The target is a VRR-NUC domain protein.

Target sequence: MIKPGYDLTGKPIPEKTIQDQIRSALSYTCYVFRANVGTFKQGNRFISTGLPKGFPDLFGFRKSDGKMFFIEVKNVKGRLSPEQIDFGKQMEKQKVLYGVARSVEDAFKIVGVRV

Starting minibinder sequence: SEEIKEEIREQGREVEEQLKALNRELEMARRMAIFEIKKLERELREGKLSKRTRKRKERNLKNFKNYLRFVEKFLKFLAKHRRRKKEEVERLLQ

The predicted pose of the binder on its target:
């Protein structure tokens, strides 16, 4: 039996894979864009992007009505940082769709489209 | 040392490439929002619409314009931010 959020070998599905699955699944009903593009090499860092911490991985709008959404993506083991939690609290105060998704099903619920 | 300065240059290039990639995503978001806005404006101008349908499309148009405003503000922030990052790199190399 395959556990939700794990691959066939029993390892957690990577966050990047879940992001790609969500982007694909939402593409029929939404325009979806990535905020976190690219990777950094490991080692001592002198320079960061300096972008706001906690900004979600995906954002966009529904084609049907233009409603804006933001989605923070986590794999099965991922945890929200304090900055991500604070971002979510701010979104609850606004007229935007926001949520944390660990699956395509989660993303559909956040955006309010049919599974 | 020269080794540290080269590391700073490499990291600066990595950051600039990531900010450029985000800028491309935002430009794409902008273009899609404008496409939807123009589509709705055409429908509202040319369509034989019931009162209910017209009201719904006007509400949708407002949503798309709100999104466009968000994206345009983000693009402005990002342009300024990229300049600041280039200045930071230059300072670290002095």
């Amino acid at each position: 039996m395959i556990k939700p959020g794990y691959d066939l070998t029993g390892k957690p599905i990577p966050e990047k894979t879940i992001q790609d699955q969500i982007r694909s699944a939402l593409s029929y009903t939404c325009y979806v864009f990535r905020a976190n593009v690219g990777t950094f090499k490991q080692g001592n860092r002198f320079i960061s992007t300096g972008l706001p911490k906690g900004f979600p991985d995906l954002f966009g709008f529904r084609k049907s009505d233009g409603k804006m959404f933001f989605i923070e993506v986590k794999n099965v083991k991922g945890r929200l940082s304090p900055e991500q939690i604070d971002f979510g609290k701010q979104m609850e105060k606004q007229k935007v769709l926001y949520g944390v998704a660990r699956s395509v099903e989660d993303a559909f619920k956040i955006v309010g489209v049919r599974v | 040392s020269e080794e540290i300065k080269e590391e700073i240059r490499e990291q600066g290039r990595e950051v600039e490439e990531q900010l450029k990639a985000l800028n491309r995503e935002l430009e794409m978001a902008r273009r899609m929002a404008i496409f939807e806005i123009k589509k709705l404006e055409r429908e509202l101008r040319e369509g034989k619409l019931s009162k209910r349908t017209r009201k719904r499309k006007e509400r949708n148009l407002k949503n798309f314009k709100n999104y466009l405003r968000f994206v345009e503000k983000f693009l402005k922030f990002l342009a300024k931010h990229r300049r600041r990052k280039k200045e930071e790199v230059e300072r670290l190399l002095q």

All structures and binding outcomes here are computed predictions, with no laboratory measurements behind them.

The first candidate makes the change Met32Ile in the binder's first helix, where methionine rests against target Tyr31. As a result of Met32Ile, predicted affinity holds about level. Isoleucine touches target Tyr31, Phe33 and Phe61, but binder Glu25, Ala33 and Glu36 lose some packing, which may cancel the gain. The starting sequence remains the working design.

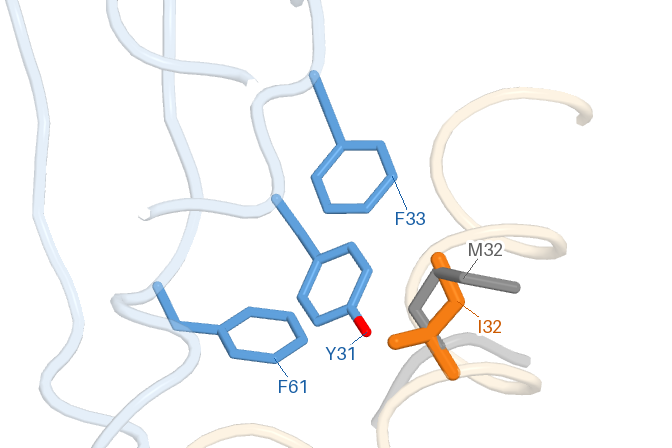
Met32Ile beside target Tyr31, Phe33 and Phe61, with the old side chain gray, the new one orange and target residues blue. In every panel, a dashed line is a polar contact in that particular model; a bond that most other predictions lack is treated as absent in the text.

The next candidate pairs Glu10Asp with Leu19Met in the first helix. Binder Glu10 forms a salt bridge with target Lys41, and binder Leu19 meets target Leu51. Basically, the pair moves predicted binding neither way. The shorter aspartate only grazes Lys41, and methionine lies against target Gly50. New hydrogen bonds elsewhere may compensate. Neither change is kept.

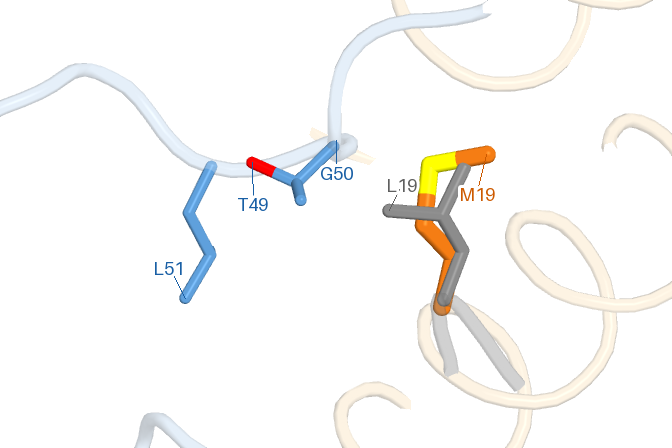
Leu19Met near target Thr49, Gly50 and Leu51.

Gln11Arg and Leu26Phe come together on the same helix. Binder Gln11 hydrogen-bonds to the backbone of target loop residues Asn44, Phe46 and Ile47, while binder Leu26 touches Phe59 on a target strand. Scoring the pair suggests essentially unchanged binding to the target. Arginine trades those bonds for contact with target Phe40 and Gln42, and nearby salt bridges disappear. Phenylalanine adds target Phe55, perhaps offsetting the losses. The working design stands.

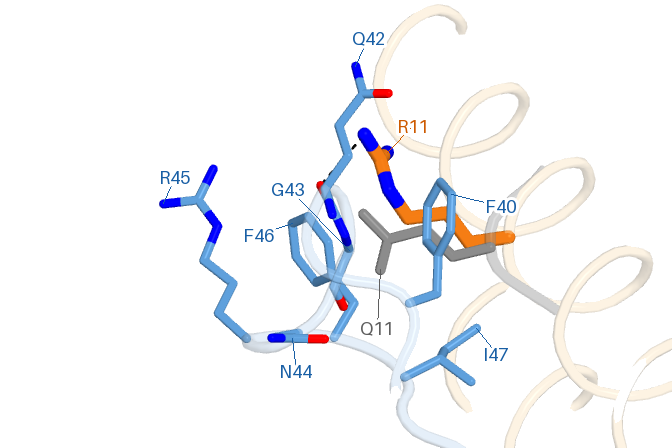
Gln11Arg along the target loop from Phe40 to Ile47.

Glu14His and Gln18Arg sit a turn apart on the first helix. Both original residues touch target Phe40; the glutamate also forms a salt bridge with target Arg45, and the glutamine meets target Gly38. With these changes, the modelled complex seems more tightly bound. Histidine finds no lasting partner, while arginine spans target Phe40 and Thr49. Its reach may help, though neither change is tested alone. Both enter the working design.

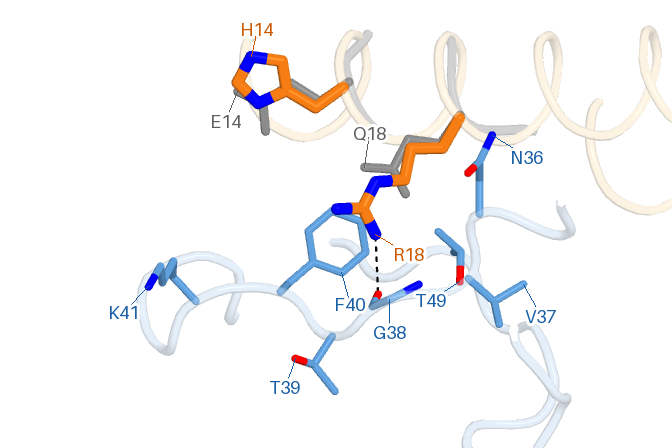
Gln18Arg and Glu14His with target Gly38, Phe40, Lys41 and Thr49.

Another candidate combines Gln11Thr with Ala29Trp. The glutamine bonds to the backbone of target Phe46 and Ile47, and the alanine, further along the first helix, faces target Phe33. As a result of the pair, predicted affinity decreases sharply. No reliable bound arrangement emerges, so new contacts cannot be read. Tryptophan may be too bulky and threonine too short, and both are dropped.

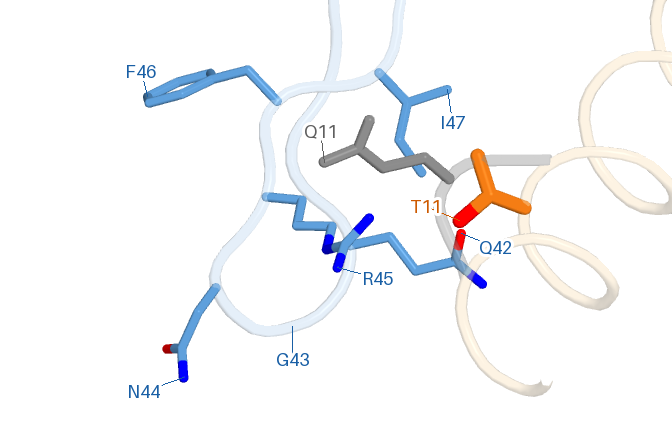
Gln11Thr with target Asn44, Arg45, Phe46 and Ile47.

Ala29Met alone replaces the same small side chain against target Phe33. Basically, Ala29Met pushes predicted binding far downward. Methionine reaches target Phe59 as well, but binder Glu25 loses its packing and backbone hydrogen bond with target Arg34. A larger residue probably wedges the helix away from the target strand. Alanine stays.

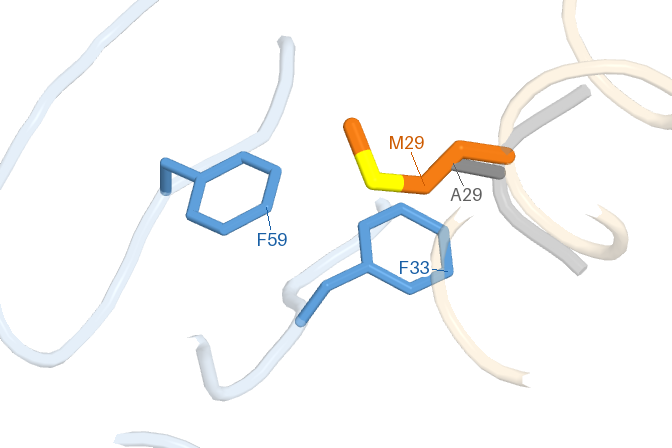
Ala29Met beside target Phe33 and Phe59.

Glu36Ile changes a residue late in the first helix that lies against target Tyr31 and hydrogen-bonds to it. Scoring Glu36Ile suggests much poorer binding to the target. Isoleucine touches target Phe61 instead. Its side chain cannot hydrogen-bond, so the lost polar link is a likely cost. The change is discarded.

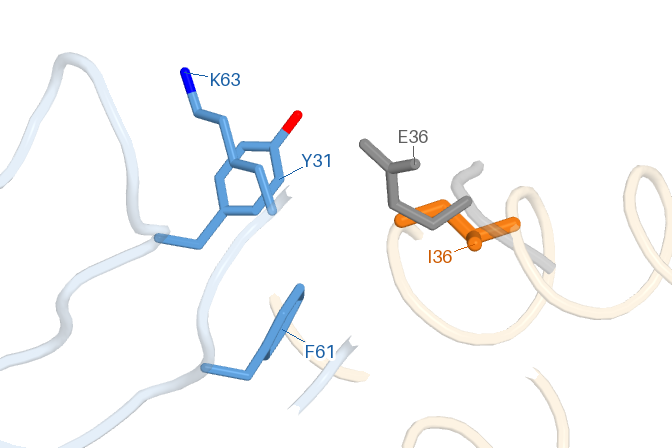
Glu36Ile among target Tyr31, Phe61 and Lys63.

On the second helix, Asn60His replaces a residue that bonds to the backbone of target Ser64 and touches target Asp65. With Asn60His, the modelled complex seems about as tightly bound. Histidine reproduces both interactions, which probably explains the tie. The working design keeps asparagine.

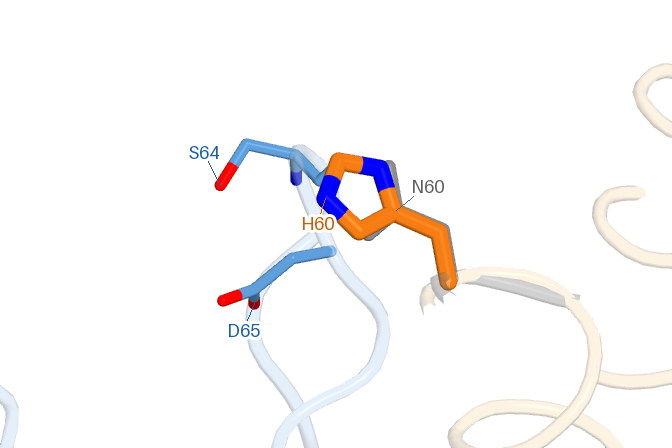
Asn60His next to target Ser64 and Asp65.

Glu36Asp shortens the binder side chain that hydrogen-bonds to target Tyr31. As a result of Glu36Asp, computed affinity decreases. Aspartate only brushes target Tyr31 and Phe61, and the bond is gone. Negative charge is apparently not enough without the reach, so glutamate stays.

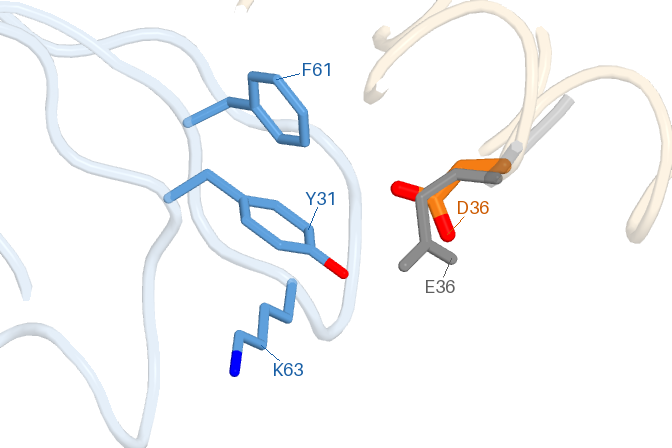
Glu36Asp with target Tyr31, Phe61 and Lys63.

Met32His and Glu88Ile alter one residue on each helix. The methionine touches target Tyr31 and Phe33, and the glutamate touches target Ile47. Basically, the pair leaves predicted binding where it is. Histidine retains only Tyr31, and isoleucine hardly reaches Ile47. The binder shifts, with its Ile4, Glu7 and Ile8 leaving target Phe46 and its Gln11 gaining target Phe40 and Lys41. This may be an even exchange, and neither change is adopted.

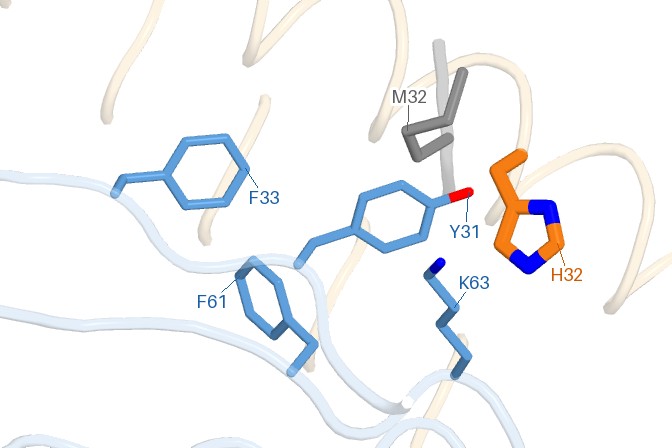
Met32His near target Tyr31, Phe33 and Phe61.

Gln11Lys and Leu19Ala replace, respectively, a hydrogen-bonding partner of the target loop backbone and a hydrophobic partner of target Leu51. Scoring them suggests far poorer binding to the target. Lysine touches target Phe40, Gln42 and Ile47 without those bonds, alanine has no stable contact, and the start of the first helix leaves target Phe46. Losing polar and hydrophobic contacts together may be too costly. Both changes are set aside.

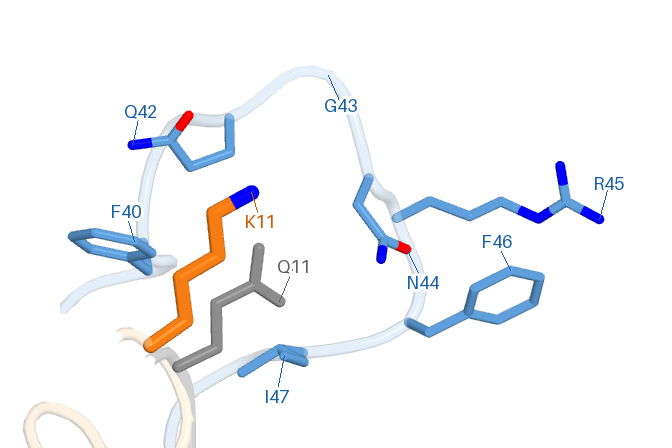
Gln11Lys with target Phe40, Gln42, Phe46 and Ile47.

Leu26Ile reshapes the binder side chain facing target Phe59. With Leu26Ile, the modelled complex seems more loosely bound. Isoleucine still touches Phe59, so the local contact does not explain the decline. Branching near the backbone may nudge the helix, since binder Val15 loses target Ile47 and Ser48. Leucine is retained.

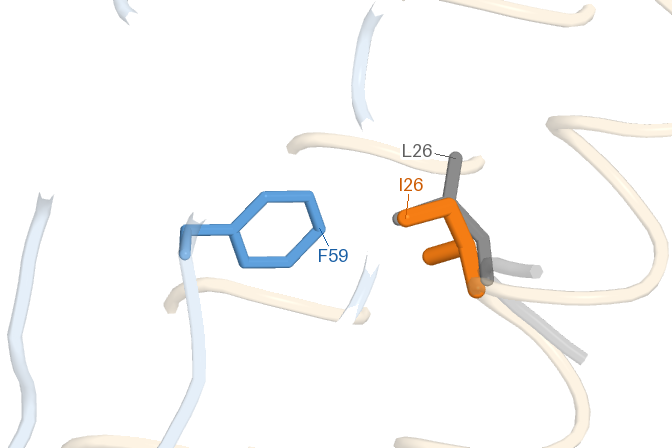
Leu26Ile beside target Phe59.

Glu36Phe puts an aromatic ring in place of the glutamate bonded to target Tyr31. As a result of Glu36Phe, predicted affinity decreases. The ring contacts target Tyr31, Phe61 and Lys63, but broader packing apparently cannot replace the hydrogen bond. The working design is unchanged.

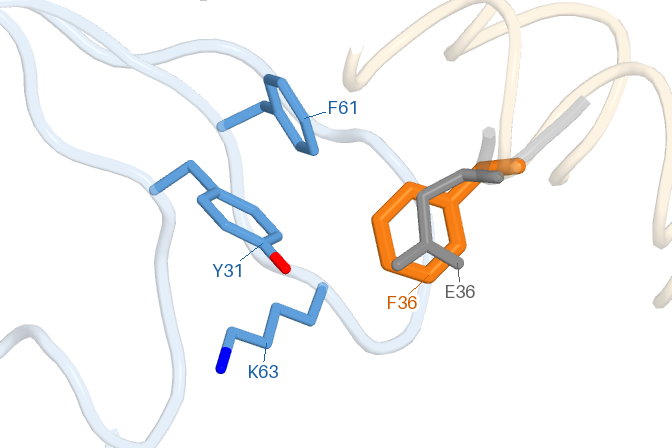
Glu36Phe among target Tyr31, Phe61 and Lys63.

Lys85Tyr lies late in the second helix, where lysine bonds to the backbone of target Ser48 and leans on target Thr49. Basically, Lys85Tyr pushes predicted binding downward. Tyrosine only skims Ser48, and binder Gln11 and Val15 also lose loop contacts. A flexible chain ending in an amine probably suits this backbone better than a rigid ring. Lysine stays.

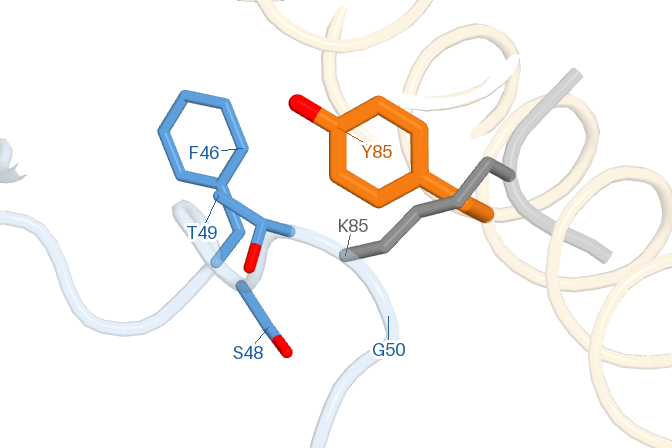
Lys85Tyr near target Phe46, Ser48 and Thr49.

His14Glu restores the starting residue where histidine lacks a steady partner, and Phe74Arg replaces a second-helix ring that touches target Phe55. Scoring the pair suggests better binding to the target. Glutamate now meets target Lys41 and hydrogen-bonds to target Asn44, while arginine lies against target Pro52. Binder Gln11 gains bonds to target Asn44 and Arg45 and loses the one to Phe46. This rearranged hold on the loop may explain the gain, though neither change can take sole credit. Both join the working design.

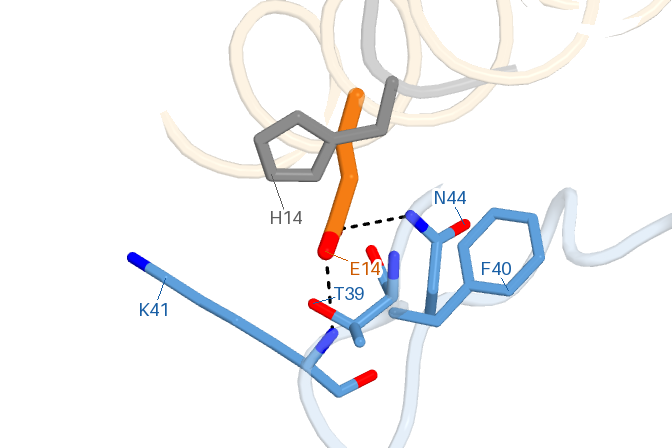
His14Glu with target Thr39, Phe40, Lys41 and Asn44.

Tyr67Phe removes the hydroxyl from a second-helix ring resting on target Gly60, Phe61 and Met68. With Tyr67Phe, the modelled complex seems more tightly bound. Phenylalanine keeps those partners and adds target Phe33 and Phe59. Without a polar group to bury, the ring probably settles more fully into this hydrophobic patch. The change is carried forward.

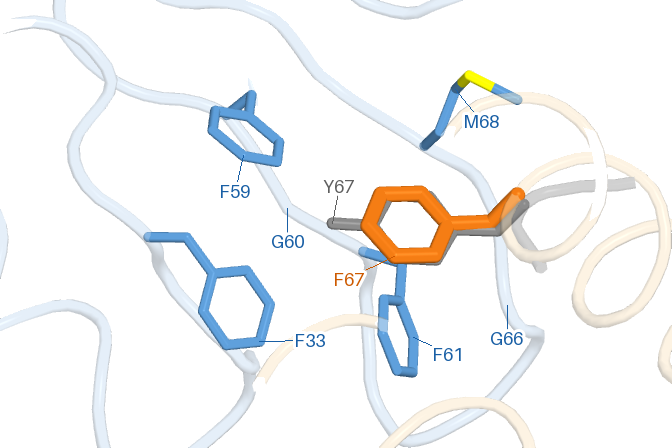
Tyr67Phe among target Phe33, Phe59, Gly60, Phe61 and Met68.

Glu14Asn and Glu36Lys replace the glutamates that hydrogen-bond to target Asn44 and Tyr31, respectively. As a result of the pair, predicted affinity roughly holds. Asparagine keeps the Asn44 bond and adds one to the backbone of target Thr39. Lysine lies along target Tyr31 and Phe61 and bonds to the backbone of target Lys63. That link may substitute for glutamate's, although asparagine could be masking a cost. Neither is kept.

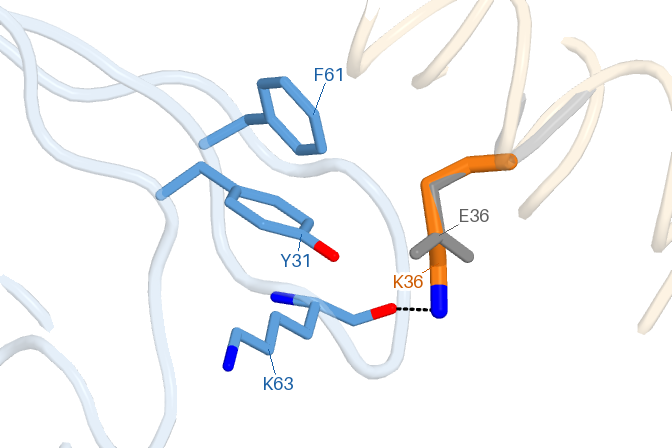
Glu36Lys beside target Tyr31, Phe61 and Lys63.

Glu88Met changes a second-helix residue that now sits against target Phe46. Basically, Glu88Met makes little difference to predicted binding. Methionine touches the same ring, suggesting that this contact does not depend on charge. Glutamate remains.

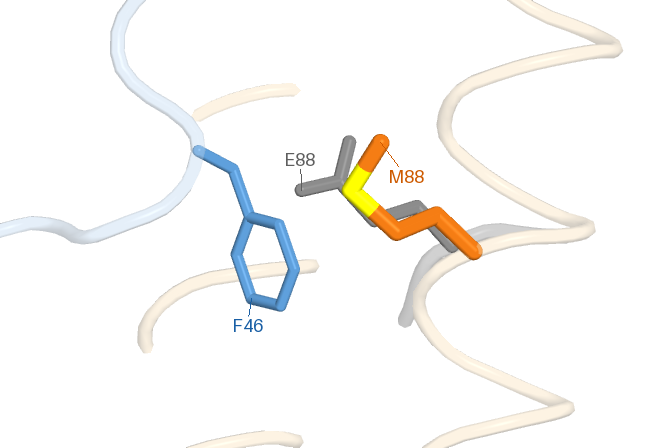
Glu88Met next to target Phe46.

The best design overall is the Tyr67Phe candidate, which also carries Gln18Arg and Phe74Arg, with binder position 14 back at glutamate. It is predicted to bind far better than the starting design, and its interface is modelled with confidence.

Final sequence: SEEIKEEIREQGREVEERLKALNRELEMARRMAIFEIKKLERELREGKLSKRTRKRKERNLKNFKNFLRFVEKRLKFLAKHRRRKKEEVERLLQ

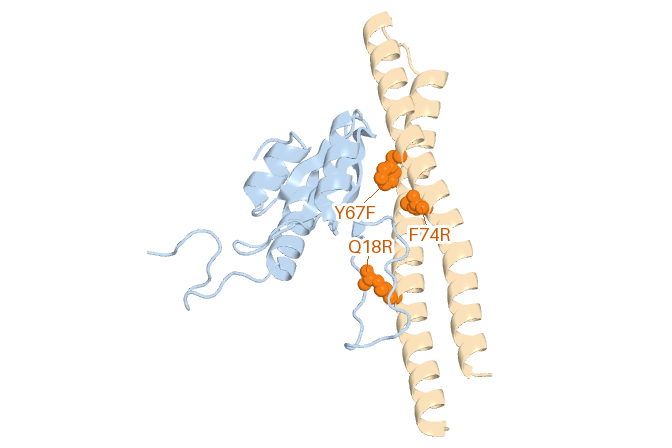
The whole final complex, with the target pale blue, the binder pale orange and the side chains that differ from the start as orange spheres.

Against this target, the predictions favor a close hydrophobic fit over the strands bearing Phe33, Phe59 and Phe61. On the binder, that means phenylalanine rather than tyrosine at 67, leucine rather than isoleucine at 26, and a small alanine at 29. Beside target Tyr31, binder position 36 does best with a long side chain that can hydrogen-bond: glutamate, or possibly lysine.

Along the target loop from Val37 to Pro52, the predictions favor flexible polar residues on the binder. These include Lys85 and Gln11 for backbone hydrogen bonds, Glu14 near target Asn44, and arginines at 18 and 74, although only Lys85 among them is tested alone. Binder positions 32, 60 and 88 tolerate the replacements tried without benefiting. The changes to avoid are added bulk at 29, short or nonpolar side chains at 36, tyrosine at 85, and giving up the hydrogen bonds at 11 together with the packing at 19.